The target is a bacterial transposase putative helix-turn-helix domain-containing protein.

Target sequence: MLKFSYKFRLYPNKTHLQKLESTLELSRELYNSALLHRISAWQKARYHVTYTEQANSLVEVKQVRPEFEEVHSQVLQDVLRRLDKNFRAFFRRLGNGEKPGFPRFKGRNWYKSFCYPQSGWQFLGDRKIQISKIGIIRVKVLVSMLLG

Starting nanobody, numbered sequentially: QVQLVETGGGLVQTGGSLRLSCKASGRTSIIAFVGWFRQAPGKERDFVAKISWSGGSTTYADSVKGRFTISRDNASNMVYLLMNNLKPEDTAVYYCAATDIFFLGTKSPDDYHYWGQGTQVTVSS

Backbone model:
Amino acid sequence: MLKFSYKFRLYPNKTHLQKLESTLELSRELYNSALLHRISAWQKARYHVTYTEQANSLVEVKQVRPEFEEVHSQVLQDVLRRLDKNFRAFFRRLGNGEKPGFPRFKGRNWYKSFCYPQSGWQFLGDRKIQISKIGIIRVKVLVSMLLG
Amino acid sequence: QVQLVETGGGLVQTGGSLRLSCKASGRTSIIAFVGWFRQAPGKERDFVAKISWSGGSTTYADSVKGRFTISRDNASNMVYLLMNNLKPEDTAVYYCAATDIFFLGTKSPDDYHYWGQGTQVTVSS
Repeated sequence: MLKFSYKFRLYPNKTHLQKLESTLELSRELYNSALLHRISAWQKARYHVTYTEQANSLVEVKQVRPEFEEVHSQVLQDVLRRLDKNFRAFFRRLGNGEKPGFPRFKGRNWYKSFCYPQSGWQFLGDRKIQISKIGIIRVKVLVSMLLG
Repeated sequence: QVQLVETGGGLVQTGGSLRLSCKASGRTSIIAFVGWFRQAPGKERDFVAKISWSGGSTTYADSVKGRFTISRDNASNMVYLLMNNLKPEDTAVYYCAATDIFFLGTKSPDDYHYWGQGTQVTVSS
């Protein structure tokens, strides 16, 4: 099966930009808190927190911090998957005798993307994309790429 | 970085009342819970009460249920502890503390990452 990738430039309005920036900041803060959670559980009890445990906690996170309701649930889940991938890579390097890189907290300049991994977006035609919690944004195709 | 500052401590007679205040500032967007703890001389810090940042969930230590009320002003970053019917055993330094987002529902001081300086409450006979 051939795989294709397309890159688009977004033309967001002021309201779109505010929501995009808020989504980035909330995602970064969630990533850093989830990292702290794993570190603390290991330090206190030698317990390895799992992705599933952290993802299940998102229900209560939204109850105590309603701002997270303004971010699509799969975007938040993807934040936690990124952390989990970083830990799996760390343990793989440690087990292989390689120099392990422990996952790091992310400052504002080090967290610049978020992902709708499955749902929450739709092309509407007429050079527009609907993005859940953000709105309808005009786009322009920049690059299409065949992936092997 | 979150800063917490307690006010409202003091000397009060048995049966009296005090209201402690905790002002949160800085990056309060990462707070899940705010709690009050107290430490009497020679003892460990004990859980008193906690409230979710949204204000929807409160929990009390058994020793203070019915006498103490924790509340939050949704329009501000203030958390309050109203202490009624105070007893000499309530004498302690009271600390305001806050958890990071993923530290949900805990009474352990080790799960609170941000602490105030403490305010003395003394209940005389």

All structures and binding effects here are computed estimates that only experiments could confirm.

Problem: The binder's G55, in CDR2, makes no steady target contact. What does G55R do?

Solution: The candidate is predicted to bind much worse, with no reliable pose, so the starting design remains the current lead. Lost contacts cannot explain this, though the loop may depend on glycine's flexibility.

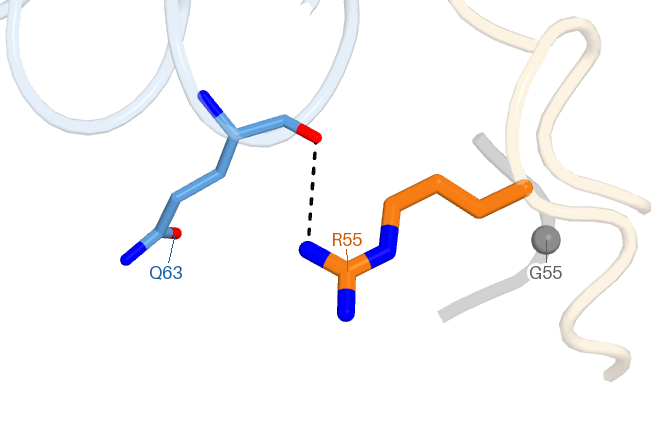
G55R near target Q63, with the old side chain gray, the new one orange and target residues blue. The close-ups each come from a single predicted structure, whose polar contacts are dashed; the text counts only contacts that most of the models share.

Problem: The binder's I30 rests on target E29, F102 nestles among helical residues including L30, A34 and L80, F103 touches L36, H37 and S40, and D110 has a backbone hydrogen bond with K44. How does I30S/F102L/F103I/D110G fare?

Solution: It comes out far behind in the prediction and is dropped. No dependable pose emerges. Losing two aromatic rings could matter, but no single mutation can be blamed.

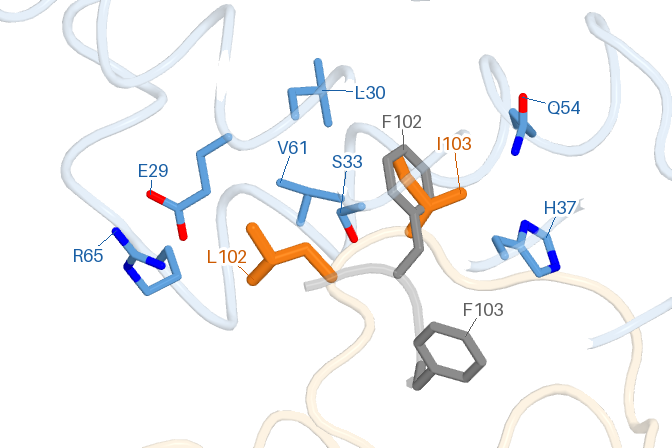
F102L and F103I with target L30, S33, H37 and V61.

Problem: The binder's F102, in CDR3, contacts target L30, S33, A34, H37, Q54, S57 and L80. What about F102L alone?

Solution: This mutation is expected to reduce affinity sharply and is not kept. The complex cannot be modelled with confidence. Leucine is also hydrophobic, but its short, forked shape probably suits this pocket poorly.

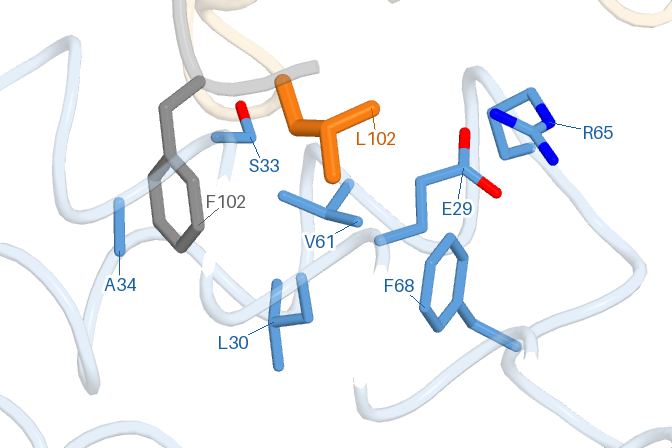
F102L with target L30, S33, A34 and F68.

Problem: The binder's L104, in CDR3, lies against target E60. Does L104I make a difference?

Solution: It is predicted to be strongly deleterious, and leucine stays. I104 only grazes E60, while the binder's S52 loses target V64 and its S54 loses Q63 and P66. Branching closer to the backbone may reposition CDR3 enough to loosen CDR2.

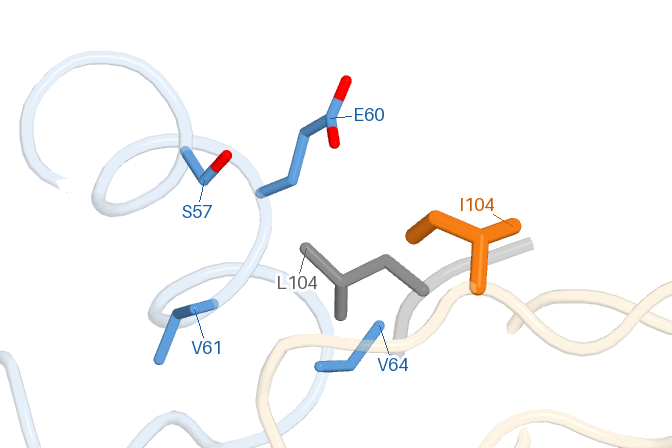
L104I with target S57, E60, V61 and V64.

Problem: The binder's T28, in CDR1, has a backbone hydrogen bond with target R65. What follows from T28W?

Solution: The mutation is expected to hurt and is discarded. The pose shifts, and W28 merely brushes target E29 and F105. The binder's S29 trades hydrogen bonds with target E29 and R65 for packing on N32 and S33. The bulky ring seems to displace the loop while gaining little itself.

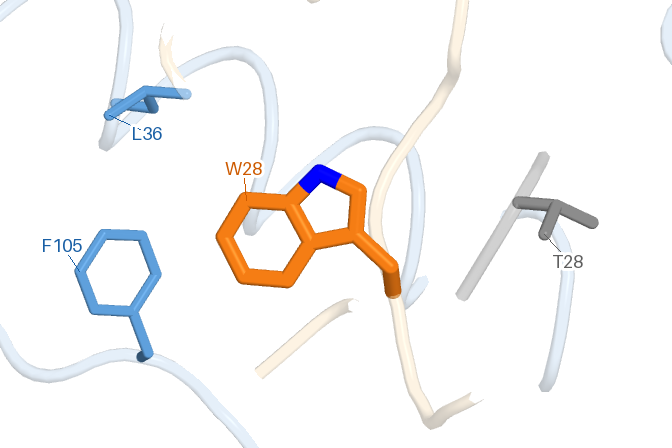
T28W with target L36 and F105, the old binder laid onto the new pose.

Problem: The binder's S29 hydrogen-bonds with target E29 and R65, S54 does so with Q63 and V64, F102 occupies the pocket, and L104 touches E60. What is the effect of S29Q/S54K/F102L/L104R?

Solution: Much worse binding is predicted, without a credible pose, so the lead stands. F102L could account for this by itself, leaving the other mutations untested.

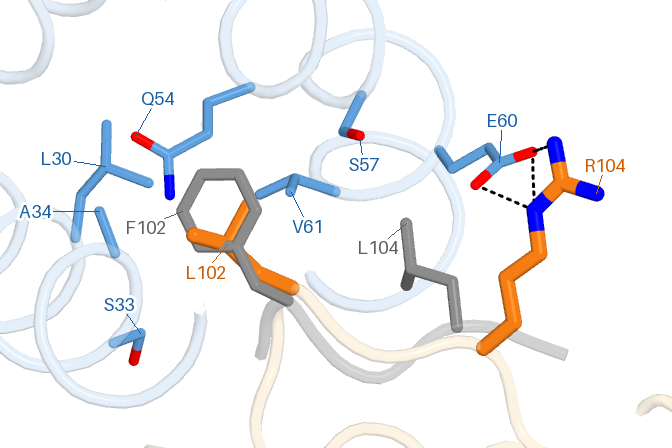
F102L and L104R with target L30, A34, S57 and E60.

Problem: The binder's F102 reaches from target L30 and A34 to S57 and L80. How does F102M compare?

Solution: It is expected to enhance affinity and becomes the current lead. M102 keeps target L30, S33, A34, H37 and Q54, including the backbone hydrogen bond with S33, but gives up S57 and L80. Its flexible, unbranched chain may adapt to the pocket in a way leucine cannot.

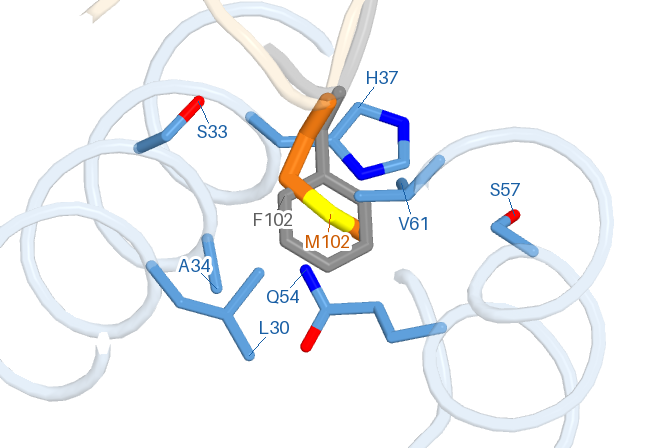
F102M with target L30, S33, A34, H37 and Q54.

Problem: The binder's G55 still lacks a steady contact. What does G55R do with M102 present?

Solution: The candidate falls far behind the current lead in the prediction and is set aside. R55 reaches target Q63, and the binder's R27 gains a salt bridge with E25. However, the binder's T28 and I31 lose their backbone hydrogen bonds with target R65, which the gains apparently do not offset.

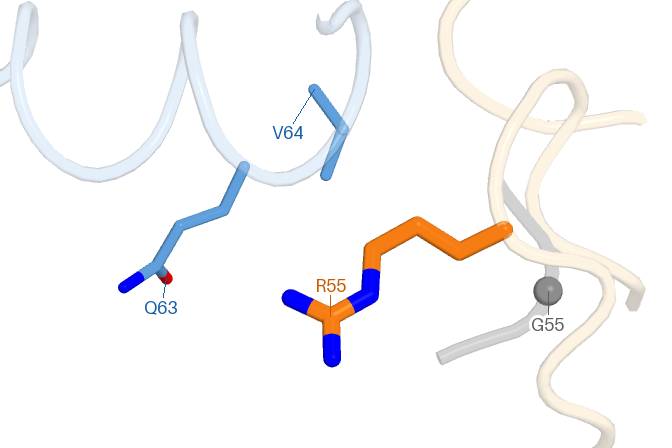
G55R with target Q63 and V64.

Problem: The binder's I31 has a backbone hydrogen bond with target R65, I101 packs against E29, V61 and F68, D111 forms a salt bridge with K44, and H113 touches L36. How does I31Q/I101Y/D111W/H113L perform?

Solution: It is expected to hurt greatly, and the lead is unchanged. No reliable pose is found. Crowding by the new rings and loss of the salt bridge are plausible causes that this candidate cannot separate.

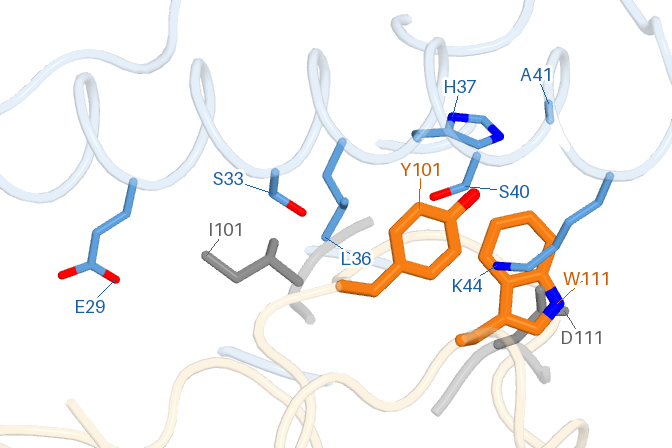
I101Y and D111W with target E29, S33, S40 and K44.

Problem: The binder's S52, in CDR2, sits against target V64. What happens with S52I?

Solution: A large drop in affinity is predicted, so serine stays. I52 still touches V64, but the binder's T28, I31 and W53 all lose contact with target R65. Isoleucine suits valine chemically, yet its bulk probably nudges the nearby loops out of place.

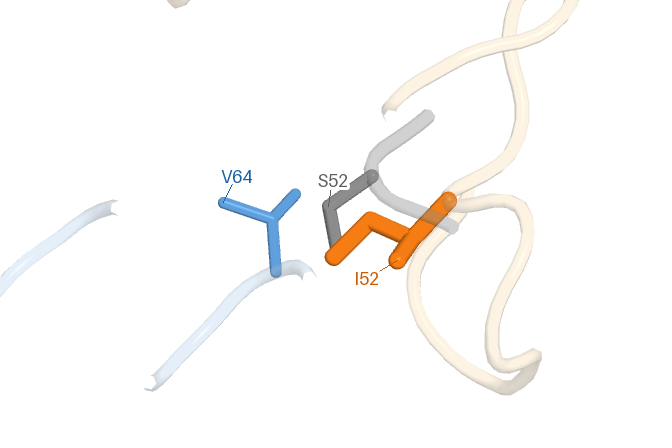
S52I with target V64.

Problem: The binder's S54 contacts target Q63, V64 and P66, M102 fills the pocket, K107 has no steady partner, and D110 meets K44. Where does S54G/M102L/K107V/D110E land?

Solution: It lands far behind in the prediction, lacks a trustworthy pose and is not carried forward. Leucine at binder position 102 is again a suspect, though the other mutations may contribute.

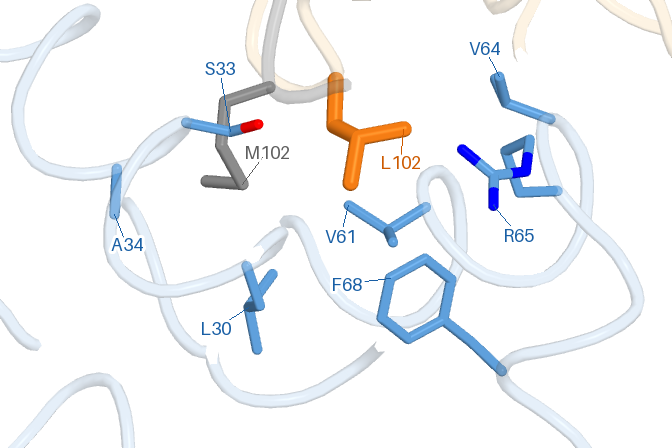
M102L with target L30, S33, A34 and V61.

Problem: The binder's G55 has no steady contact, D100 touches target S33 and L36, D110 meets K44, and H113 rests on L36. What comes of G55R/D100E/D110L/H113Q?

Solution: This candidate is predicted to bind better and takes over as the current lead. In a shifted pose, R55 packs on target P66, E100 retains S33 and L36, and Q113 retains L36. L110 lies against target Q43 and K44 and has a backbone hydrogen bond with S40. The binder's T28 and I31 again lose R65, so that loss is tolerable in this arrangement. No mutation earns individual credit, but the new pose may accommodate an arginine that was unfavorable alone.

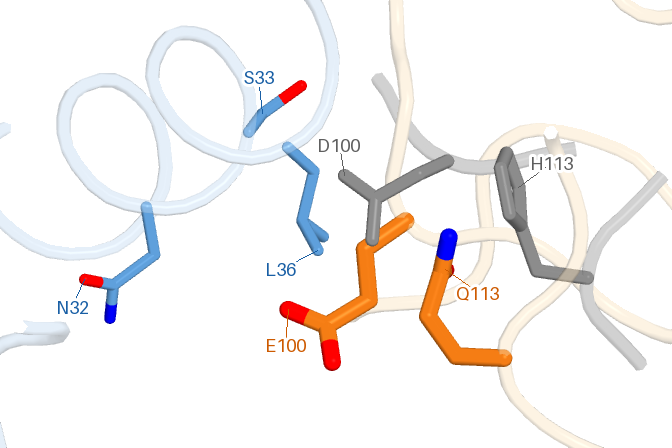
D100E and H113Q with target N32, S33 and L36.

Problem: The binder's K107, in CDR3, makes no steady target contact. Does K107E matter?

Solution: It is predicted to be beneficial and joins the current lead. E107 has no steady partner either, so contacts do not explain the gain. A negative charge might suit this lysine- and arginine-rich target at a distance.

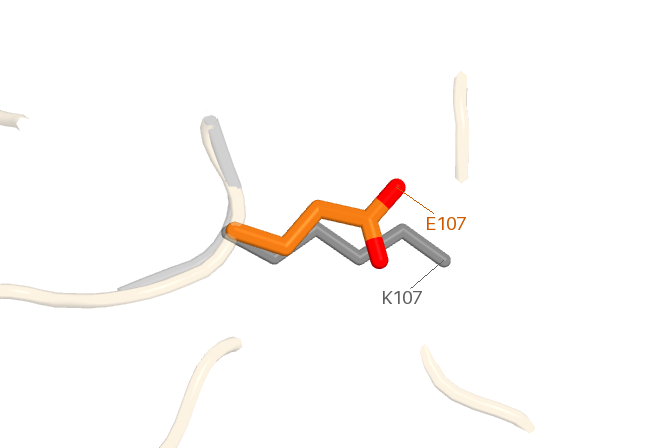
K107E, with no target residue close enough to be drawn.

Problem: In the current lead, the binder's S29 bonds with target R65, R55 meets Q63 and P66, and L110 touches S40, Q43 and K44. Binder F103 now occupies the pocket around target L30, A34, H37 and Q54. How does S29H/R55I/F103T/L110I fare?

Solution: The set is expected to reduce affinity severely and is dropped. No convincing pose remains. Small, polar threonine probably underfills the pocket, although its effect is not isolated.

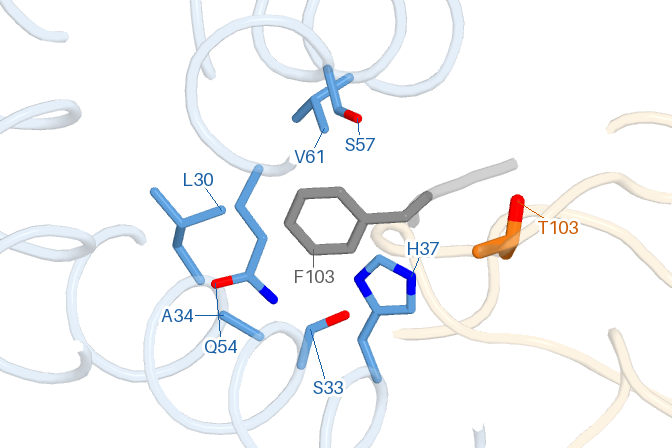
F103T with target L30, A34, H37, Q54 and V61.

Problem: The binder's D111, in CDR3, hydrogen-bonds with target S40 and forms a salt bridge with K44. What does D111S change?

Solution: The prediction puts it far behind, so aspartate stays. S111 preserves the bond with S40 but loses K44, and the binder's G105 also loses its backbone hydrogen bond with that lysine. The negative charge likely holds K44 in position for both interactions.

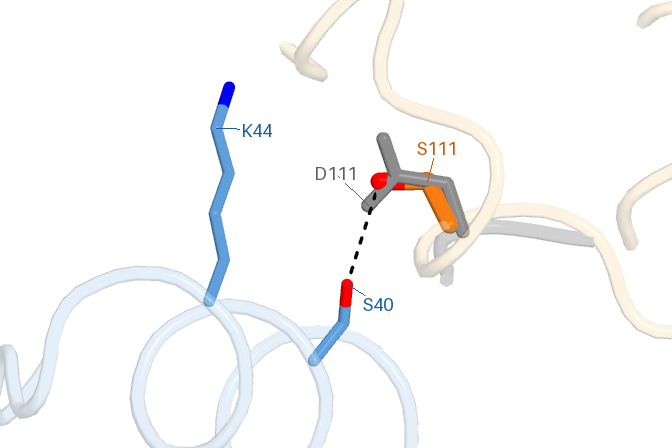
D111S with target S40 and K44.

Problem: The neighboring binder residue L110 packs against target Q43 and K44, with a backbone hydrogen bond to S40. What is the effect of L110E?

Solution: It is predicted to be neutral, and the lead keeps leucine. E110 retains S40 and K44 but loses Q43 and forms no salt bridge. The backbone bond and packing along the lysine, which either side chain permits, may be what counts here.

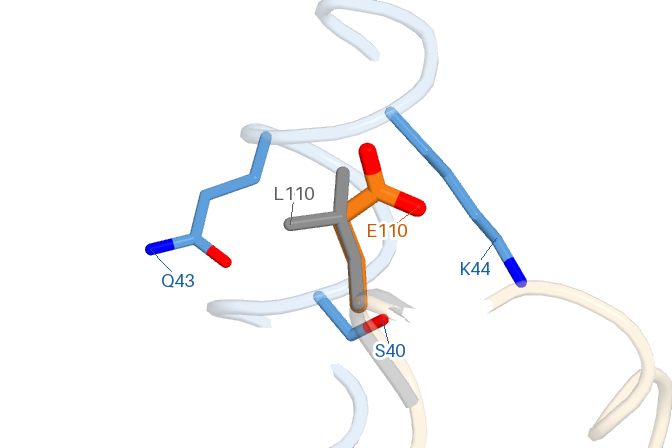
L110E with target S40, Q43 and K44.

Problem: The binder's S54 touches target P66, E100 meets S33 and L36, M102 now lies among E29, L30, V61, R65 and F68, and D111 pairs with K44. What does S54Y/E100N/M102R/D111Q do?

Solution: It is predicted to bind far worse, has no dependable pose and is discarded. Burying arginine near target R65 and removing the charge that pairs with K44 are both plausible, unseparated causes.

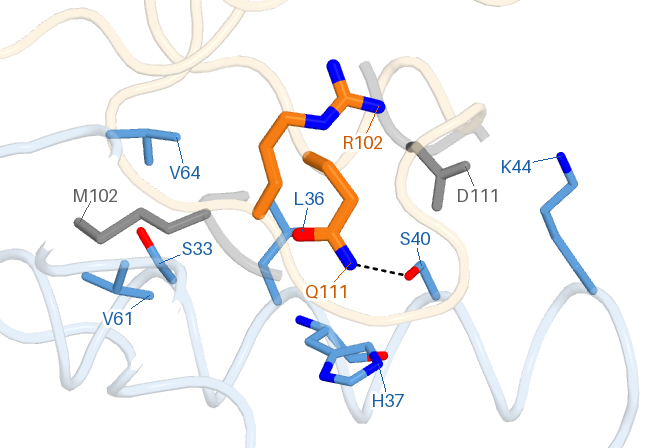
M102R and D111Q with target S33, S40, K44 and V61.

The best design overall carries G55R/D100E/F102M/K107E/D110L/H113Q. It has a confidently modelled interface and is predicted to bind far better than the starting nanobody.

Final sequence: QVQLVETGGGLVQTGGSLRLSCKASGRTSIIAFVGWFRQAPGKERDFVAKISWSRGSTTYADSVKGRFTISRDNASNMVYLLMNNLKPEDTAVYYCAATEIMFLGTESPLDYQYWGQGTQVTVSS

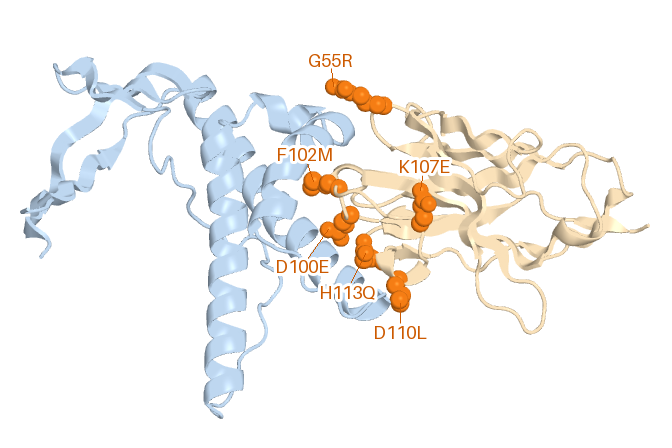
The whole final complex, with the target pale blue, the binder pale orange and side chains that differ from the start as orange spheres.

The predictions favor a binder whose CDR3 fits hydrophobic side chains against the target's helices. In the final pose, flexible M102 lies by target L30, V61 and F68, aromatic F103 sits by A34, H37 and Q54, I101 covers L36 and H37, and L104 rests on E60. They also favor an acidic residue at binder position 111 to pair with target K44, and glutamate over lysine at 107, while 110 accepts leucine or glutamate.

At the edge, the binder's R27 pairs with target E25 and E29, and CDR2 meets Q63 and P66, although arginine at binder position 55 is favored only in combination with other mutations. The changes the predictions advise against are leucine at binder position 102, isoleucine at 52 or 104, tryptophan at 28, and loss of the charge at 111.